The starting design is a 115-residue nanobody set against H/ACA ribonucleoprotein complex subunit 2 from Perkinsus. All structures and outcomes here are computational predictions, unconfirmed by measurement.

Target sequence: MSDTETPSTTLYVSPIADPLMGGKLNARAMKLVKKAATSKNLRRGVPEVLKAIRKGQKGMVLLAADVYPVDVIAHVPAYCEKKGIPYAYVPSRQALGTACQTKRAASVVLVTEPKEDSTYTKTYEQVHKGVVAINPYL

Starting nanobody: QVQLQESGGGLVQAGGSLRLSCAASGSSVSRYNMTWYRQAPGKQREWVATMTPDGEIFYASSVEGRFTLSRDNAKNTVYLQMNSLKPEDTAVYYCNLRKRGTHYWGQGTQVTVSS

Backbone model:
């Protein structure tokens, strides 16, 4: 019997996962996702995120860097660039899922652009500034 | 016109340190996002660290805790202090200045980390 070695989910990073957030920005991003999920200002999953962007929803996209196979989300960055939507990678789909207030991993989310008095506006602005600063395609 | 000149690359043993410098002319390092990228042979360019004009610094997960980005406004220069270097850090390192959506690149400096 052969044991097929696959990358560990905690060690796997997609070769196209760039920019990949470090701990400071990632922690802010997880806080933001939790706040957005609580206020129902979050879209989760590739079909829902792409549909929202196609229909003109503004916001910021976060992709998990440990999604395998990479084809599952590989087309999302190019679409965001085409539509002018800021995006960046976070290290863990499990952490992203937890921030979404769910037991399941999350591969991609859209945090919708806050309205003026949204409870997550300050956190959104902090993460957005970071995402724009680190992403060369925006 | 904006020009960036990287320096400080070289050959170093694993566990060692190097400090990269990026001297800018034609624009102030304090007014725009300053970023280091790296590219290893046969791999895509990878974001390493960014400093915003107000001095906030972001690091990629792969380098956080080992690399330190800093800025000297009087010399119009940014620095990347690289500690605890690993063979995986071997790459050409590029300095980048982002002005109004336009990216300006230096020529790159080679960092080689031997085991």
């Amino acid at each position: 019997m052969s044991d097929t070695e696959t990358p560990s989910t905690t060690l796997y990073v997609s070769p196209i996962a760039d920019p990949l957030m470090g701990g400071k920005l990632n922690a802010r991003a997880m806080k933001l996702v939790k706040k957005a999920a609580t206020s129902k200002n979050l879209r989760r999953g590739v079909p829902e995120v792409l549909k929202a962007i196609r229909k003109g929803q503004k916001g910021m996209v976060l992709l998990a860097a440990d999604v395998y196979p990479v084809d599952v989300i590989a087309h999302v960055p190019a679409y965001c660039e085409k539509k002018g939507i800021p995006y960046a990678y976070v290290p863990s789909r499990q952490a992203l899922g937890t921030a979404c207030q769910t037991k399941r991993a999350a591969s991609v989310v859209l945090v919708t652009e806050p309205k003026e008095d949204s409870t997550y506006t300050k956190t959104y602005e902090q993460v957005h500034k970071g995402v724009v600063a680190i992403n060369p395609y925006l | 016109q904006v020009q960036l000149q990287e320096s400080g690359g070289g050959l170093v043993q694993a566990g060692g340190s190097l400090r990269l410098s990026c001297a800018a002319s034609g624009s102030s390092v304090s007014r725009y996002n300053m970023t280091w990228y790296r590219q290893a042979p046969g791999k895509q360019r990878e974001w390493v660290a960014t400093m915003t004009p107000d001095g906030e610094i972001f690091y990629a997960s792969s380098v956080e805790g080992r690399f330190t980005l800093s800025r000297d406004n009087a010399k119009n220069t940014v620095y990347l202090q690289m500690n605890s270097l690993k063979p995986e850090d071997t790459a050409v390192y590029y300095c980048n200045l982002r002005k109004r959506g336009t990216h300006y690149w230096g020529q790159g400096t080679q960092v080689t980390v031997s085991s």

Numbering runs sequentially along each chain, not by an antibody scheme. The nanobody lies across two stretches of the target, D18 to R28 and Q126 to the terminal L138, each part helix and part loop. Its CDR2 meets the helices, with F58 against a nonpolar patch and D54 and E56 beside positive charges. Framework residues W47, S61 and E64 line the first stretch, while N33 of CDR1 and R98 and H103 of CDR3 reach the second. Each design alters the template, meaning the best design so far.

## Design 1: T50→W and R98→V

With T50→W in CDR2 and R98→V in CDR3, the design ranks far lower than the starting template. In the template, T50 rests on target A133, and R98 hydrogen-bonds to the target backbone at V132, N135 and L138. The variant cannot be placed reliably. Tryptophan may crowd the helix, and valine has no side-chain hydrogen-bond donor, but the two effects cannot be separated.

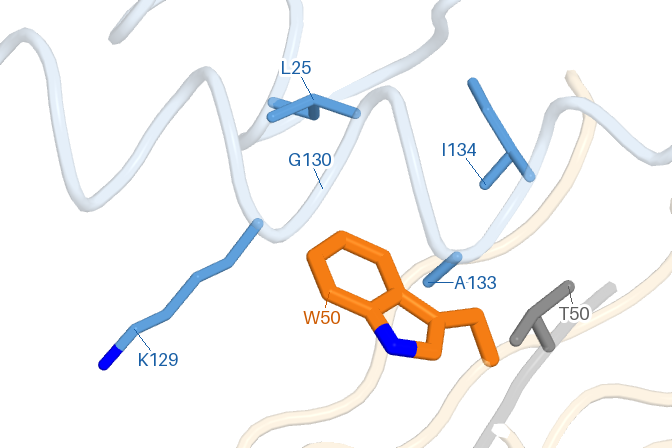
T50→W near target L25, K129, A133 and I134, with the old side chain gray, the new one orange and target residues blue. Here and below, any dashes link polar atoms that lie close in one sampled model; only those that persist from model to model count as bonds in the text.

## Design 2: R98→Y

On its own, R98→Y is predicted to weaken binding greatly. No dependable pose emerges. Arginine's flexible chain ends in a group that can donate hydrogen bonds to several backbone oxygens at once, an arrangement that tyrosine's rigid ring and single hydroxyl probably cannot reproduce. The template keeps R98.

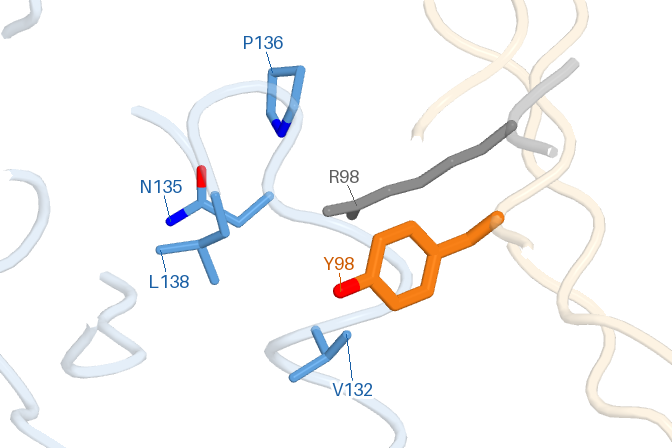
R98→Y beside target V132, N135, P136 and L138.

## Design 3: N33→V

The CDR1 change N33→V comes out ahead in the prediction and enters the template. Both side chains lie against target A133, so the contacts alone do not explain the gain. Valine's compact, branched shape may simply fit the alanine's methyl group better in this setting.

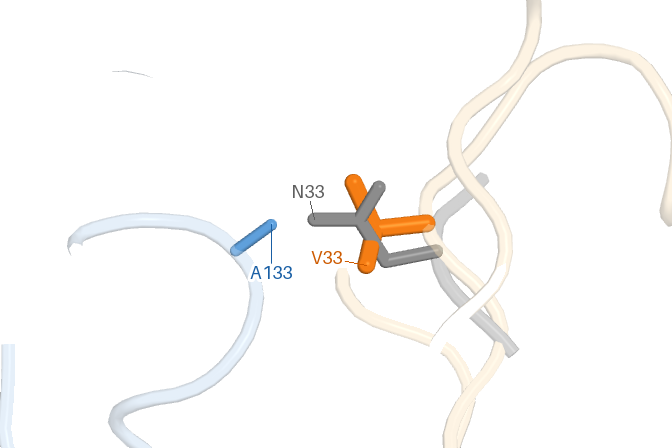
N33→V next to target A133.

## Design 4: F58→Y

After F58→Y in CDR2, predicted affinity is about the same, and the template retains F58. Either ring covers target L25, G130 and I134, and binder E64 gains a hydrogen bond to the backbone of target K24. Glycine leaves room for a flat ring to approach a helix closely, and the added hydroxyl appears to be tolerated.

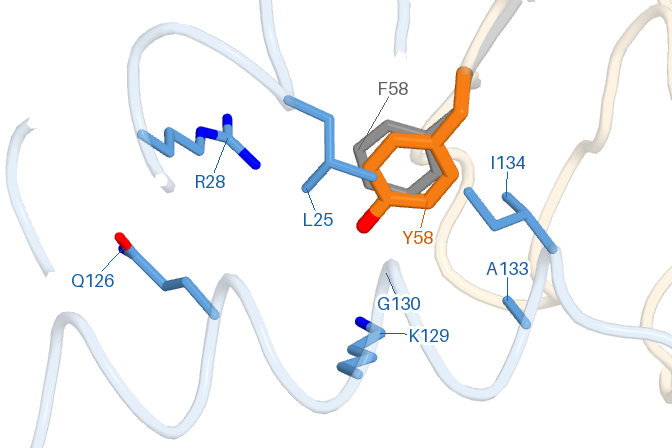
F58→Y among target L25, R28, G130 and I134.

## Design 5: D54→E and I57→N

Pairing D54→E with I57→N in CDR2 puts the design far behind in the prediction. In the template, D54 forms a salt bridge with target K129, and I57 has a backbone hydrogen bond with target K24. The variant has no trustworthy pose to compare. Glutamate may shift the charge too far, or asparagine may favor a different local shape than isoleucine. Neither change is kept.

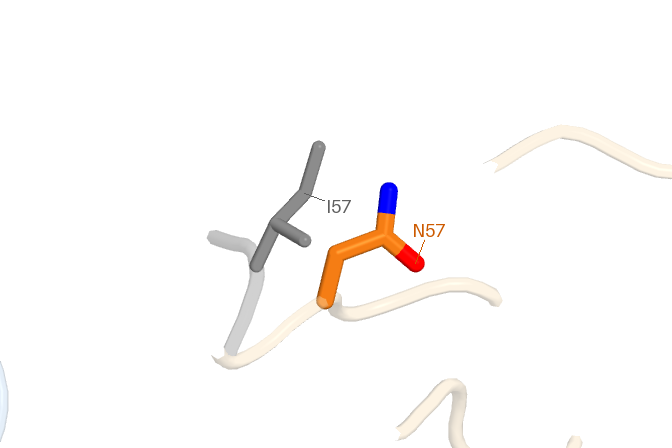
I57→N, with no target residue near enough to be drawn.

## Design 6: F58→Y and Y59→Q

Combining F58→Y with its CDR2 neighbor Y59→Q leaves the ranking essentially level, so the template stands. Y58 adds target A133 to the ring's contacts. Q59 preserves the main-chain hydrogen bond with target G22, which needs no particular side chain. Elsewhere, binder Y37 leaves target P136, binder I57 loses its bond to target K24, and binder E64 shifts from target G22 to G23.

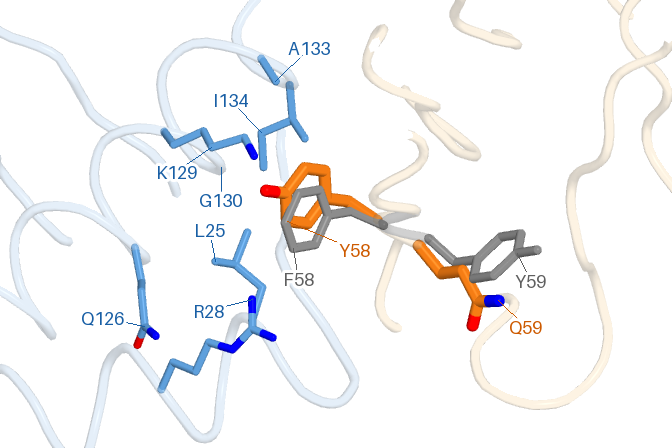
F58→Y and Y59→Q with target L25, G130, A133 and I134.

## Design 7: F58→Y, Y59→Q and R100→G

F58→Y and Y59→Q, joined by R100→G in CDR3, perform about as well as the template in silico and are not adopted. The CDR2 pair makes the same contacts as in design 6, and binder I57 again loses its bond to target K24. Neither arginine nor glycine at position 100 touches the target consistently, which may be why so drastic a substitution matters little here.

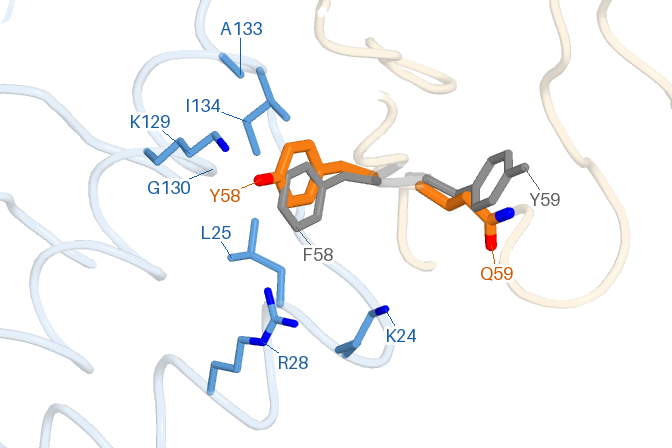
F58→Y and Y59→Q near target K24, L25, G130 and I134.

## Design 8: D54→E, R98→L and H103→Y

Predicted affinity falls steeply with D54→E, R98→L and H103→Y, and the template is unchanged. The original residues supply a salt bridge to target K129, hydrogen bonds to the target's terminal backbone and, through H103, both packing and a hydrogen bond at target P136. No reliable pose results. Losing R98 could be enough, given design 2, but the other changes may contribute.

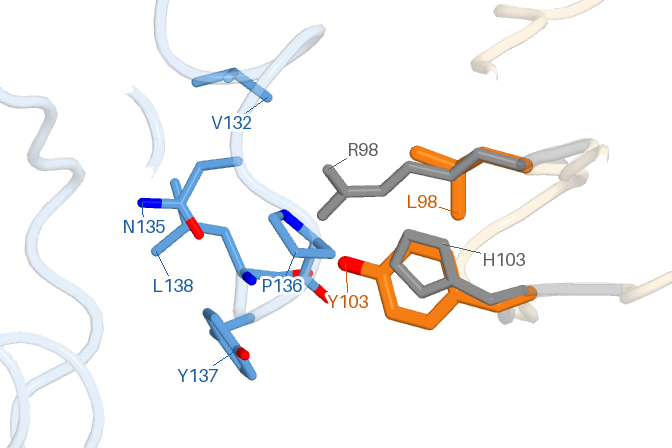
R98→L and H103→Y, overlaid on the template's pose, with target V132, N135, P136 and L138.

## Design 9: R98→E

The single change R98→E underperforms by a wide margin in silico and is dropped. Its placement on the target is uncertain. Glutamate brings a negative charge and no donor to the backbone oxygens of target V132, N135 and L138. Together with the tyrosine result, this suggests that the site needs arginine's reach and hydrogen-bond donors, and that polarity alone is insufficient.

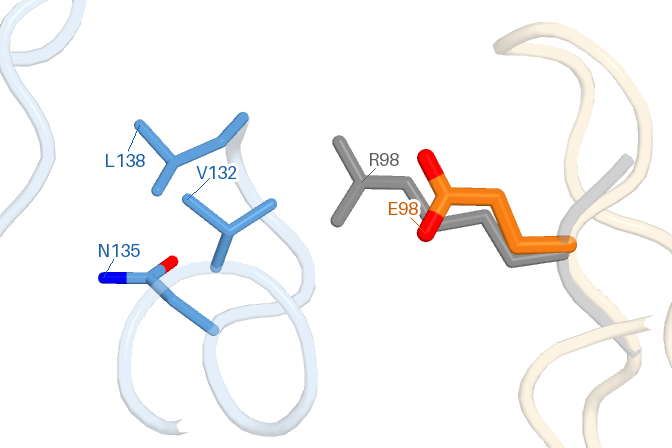
R98→E, overlaid on the template's pose, beside target V132, N135 and L138.

## Design 10: I57→W and F58→Y

With I57→W and F58→Y together, the design ranks lower and is set aside. Where I57 has a backbone hydrogen bond with target K24, W57 only grazes that residue. Y58 keeps the ring's usual partners and also meets target K24. Since F58→Y alone is neutral, the cost probably comes from tryptophan or from the pairing of these two large neighbors.

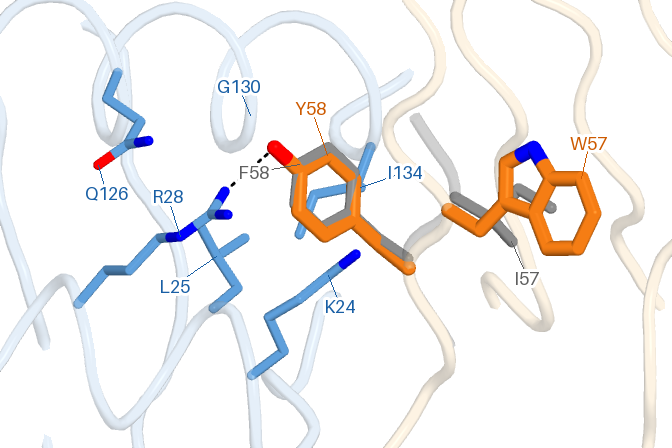
I57→W and F58→Y with target K24, L25, R28 and I134.

## Design 11: F58→L

F58→L is predicted to weaken binding, so F58 stays. Phenylalanine sits firmly on target L25, G130 and I134, whereas leucine only brushes them. Binder W47 loses contact with target D18 and P19, and binder I57 loses its bond to target K24. New hydrogen bonds from binder Y37 and Q44 to target I134 and P15, respectively, do not make up the difference. A broad aromatic face seems to span the two helices better than leucine does.

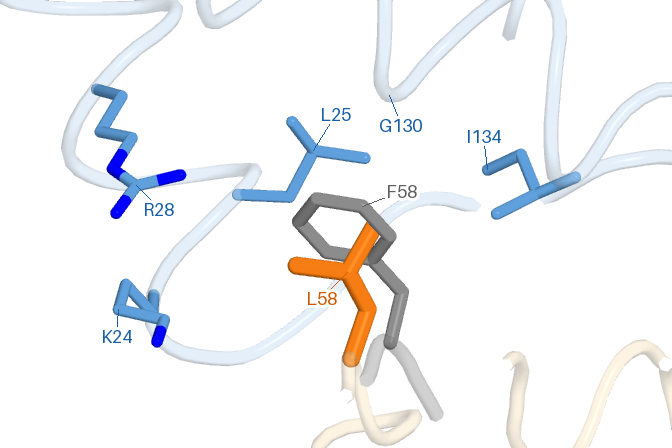
F58→L among target K24, L25, R28, G130 and I134.

## Design 12: Y59→Q and R100→G

The pair Y59→Q and R100→G comes out behind in the prediction and is not carried forward. Q59 holds the main-chain bond to target G22, and position 100 still has no lasting contact, but binder S61 loses a main-chain bond with target L20. Design 7 differs only by having Y58 and stays level, which suggests that these changes depend on their neighbors.

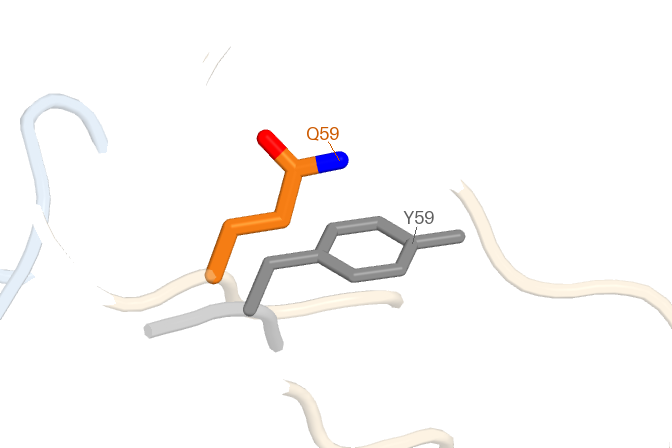
Y59→Q, with no target residue within drawing distance.

## Design 13: I57→W and Y59→Q

Predicted affinity rises when I57→W is paired with Y59→Q, and both join V33 in the template. W57 trades the backbone bond with target K24 for a glancing contact, while Q59 keeps the bond to target G22. Relative to the previous template, binder E56 gains a salt bridge to target K129, binder E64 moves from target G22 to G23, and binder Y37 leaves target P136. These mixed shifts do not clearly explain the gain. Each change has also appeared in a lower-ranking design, so the benefit may belong to the combination.

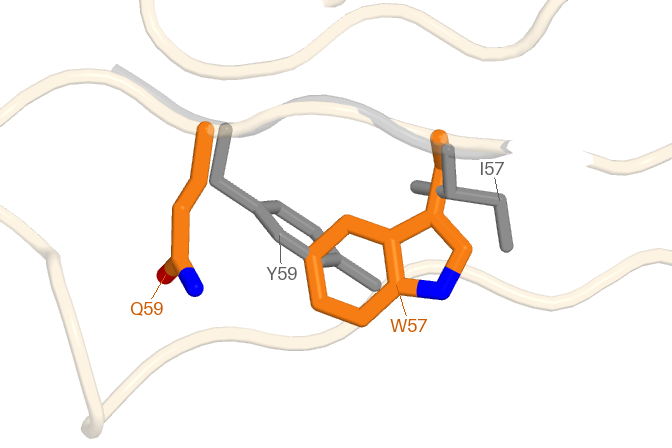
I57→W and Y59→Q, with no target residue close enough to appear.

## Design 14: V33→A

V33→A underperforms the new template in silico, and valine is retained. V33 lies against target A133, but alanine makes no stable contact, and binder T50 also loses touch with target I134. Position 33 apparently needs more than a methyl group to reach the helix.

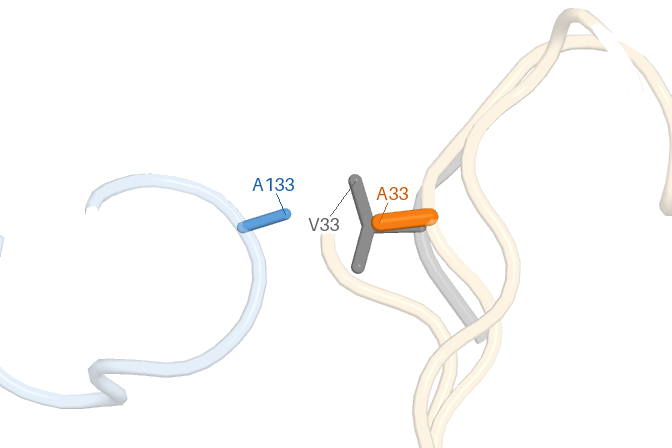
V33→A opposite target A133.

## Design 15: F58→Y

Placed between W57 and Q59, F58→Y makes no appreciable difference to predicted affinity, and the template stays as it is. The ring remains on target L25, G130 and I134 but leaves K24, while binder V33 slips off target A133. As in design 4, the patch seems to accept either aromatic residue.

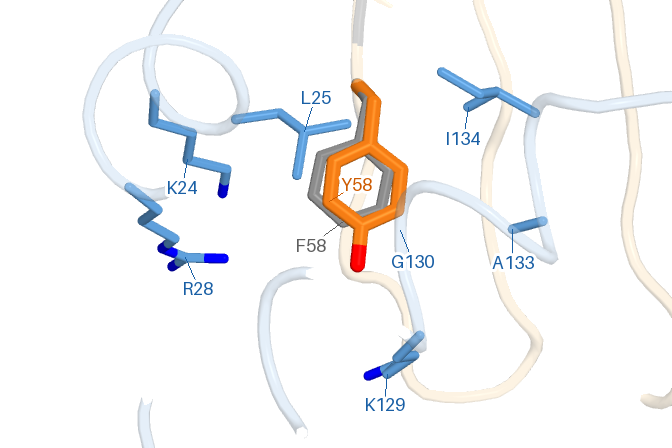
F58→Y beside target K24, L25, R28, G130 and I134.

## Design 16: E56→W

With E56→W in CDR2, the design ranks far lower, so E56 remains. In the template, this glutamate forms salt bridges with target K24, R28 and K129, linking basic residues from both helices. The variant yields no credible pose. Tryptophan removes the complementary charge and adds considerable bulk, and either could be responsible.

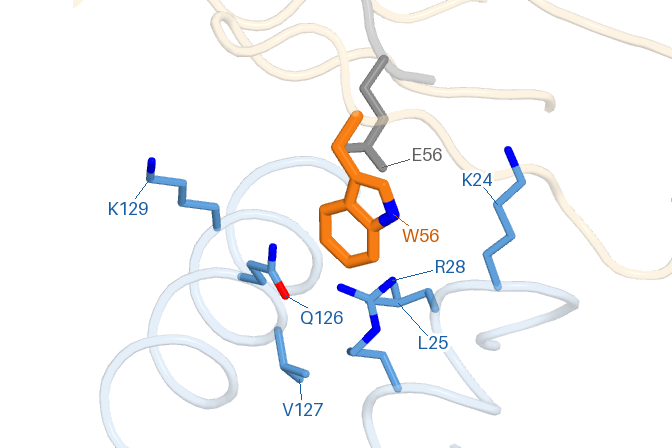
E56→W near target K24, R28, Q126 and K129.

## Design 17: V33→D, T52→L and F58→Y

Together, V33→D, T52→L and F58→Y are predicted to strengthen binding, and all three enter the template. D33 still meets target A133, so that contact does not require a nonpolar residue. In CDR2, L52 rests on target K129 as threonine does, perhaps suiting the lysine's hydrocarbon stem. Y58 keeps target K24, L25 and G130, gives up I134 and hydrogen-bonds to R28.

Elsewhere, binder Y37 gains a hydrogen bond to the backbone of target I134 and contact with P136, and binder W57 forms the backbone bond with target K24. Binder D54 and E56 lose their salt bridges to target K129, and binder E64 no longer packs against target G23. No single change can be credited, although F58→Y alone is neutral on the same template.

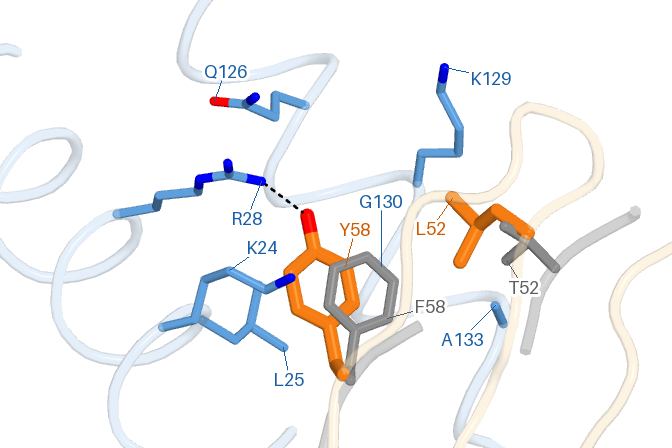
T52→L and F58→Y with target K24, L25, R28, K129 and G130.

## The resulting nanobody

Design 17 is the best overall, ranking far higher than the start, with a confidently predicted interface. It carries N33→D, T52→L, I57→W, F58→Y and Y59→Q.

Final sequence: QVQLQESGGGLVQAGGSLRLSCAASGSSVSRYDMTWYRQAPGKQREWVATMLPDGEWYQASSVEGRFTLSRDNAKNTVYLQMNSLKPEDTAVYYCNLRKRGTHYWGQGTQVTVSS

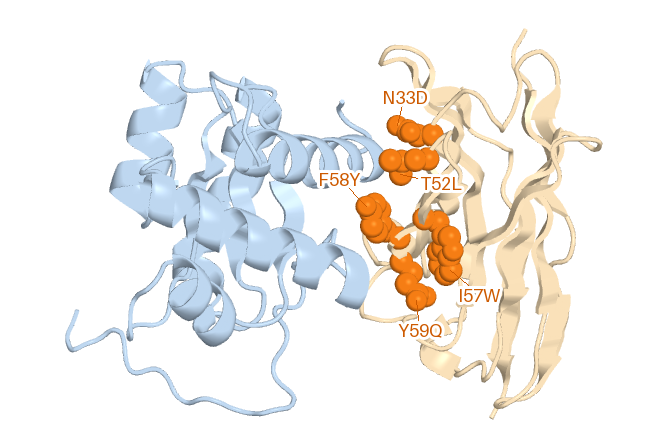
The whole final complex, with the target pale blue, the binder pale orange and side chains that differ from the start as orange spheres.

## What this target wants from a binder

The predictions favor arginine at binder position 98, donating hydrogen bonds to the target's terminal backbone, and glutamate at 56, facing target K24 and R28. They also favor an aromatic ring at binder position 58, phenylalanine or tyrosine, over target L25 and G130. Binder position 33 does best with a compact side chain that still reaches target A133: valine, or aspartate when accompanied by binder L52 and Y58.

Around this center, binder W47, S61 and E64 follow the target from D18 to G23, while binder Y37, T50, H103 and W105 meet it from A133 to L138, though none is tested alone. Binder positions 57 and 59 make backbone hydrogen bonds, and tryptophan and glutamine are favored there as a pair.

The predictions argue against replacing the binder's R98, putting a bulky neutral residue at 56, or shrinking 58 to leucine or 33 to alanine. T50→W, D54→E, I57→N and H103→Y call for caution, but each appears only alongside other changes, so its own cost is unknown.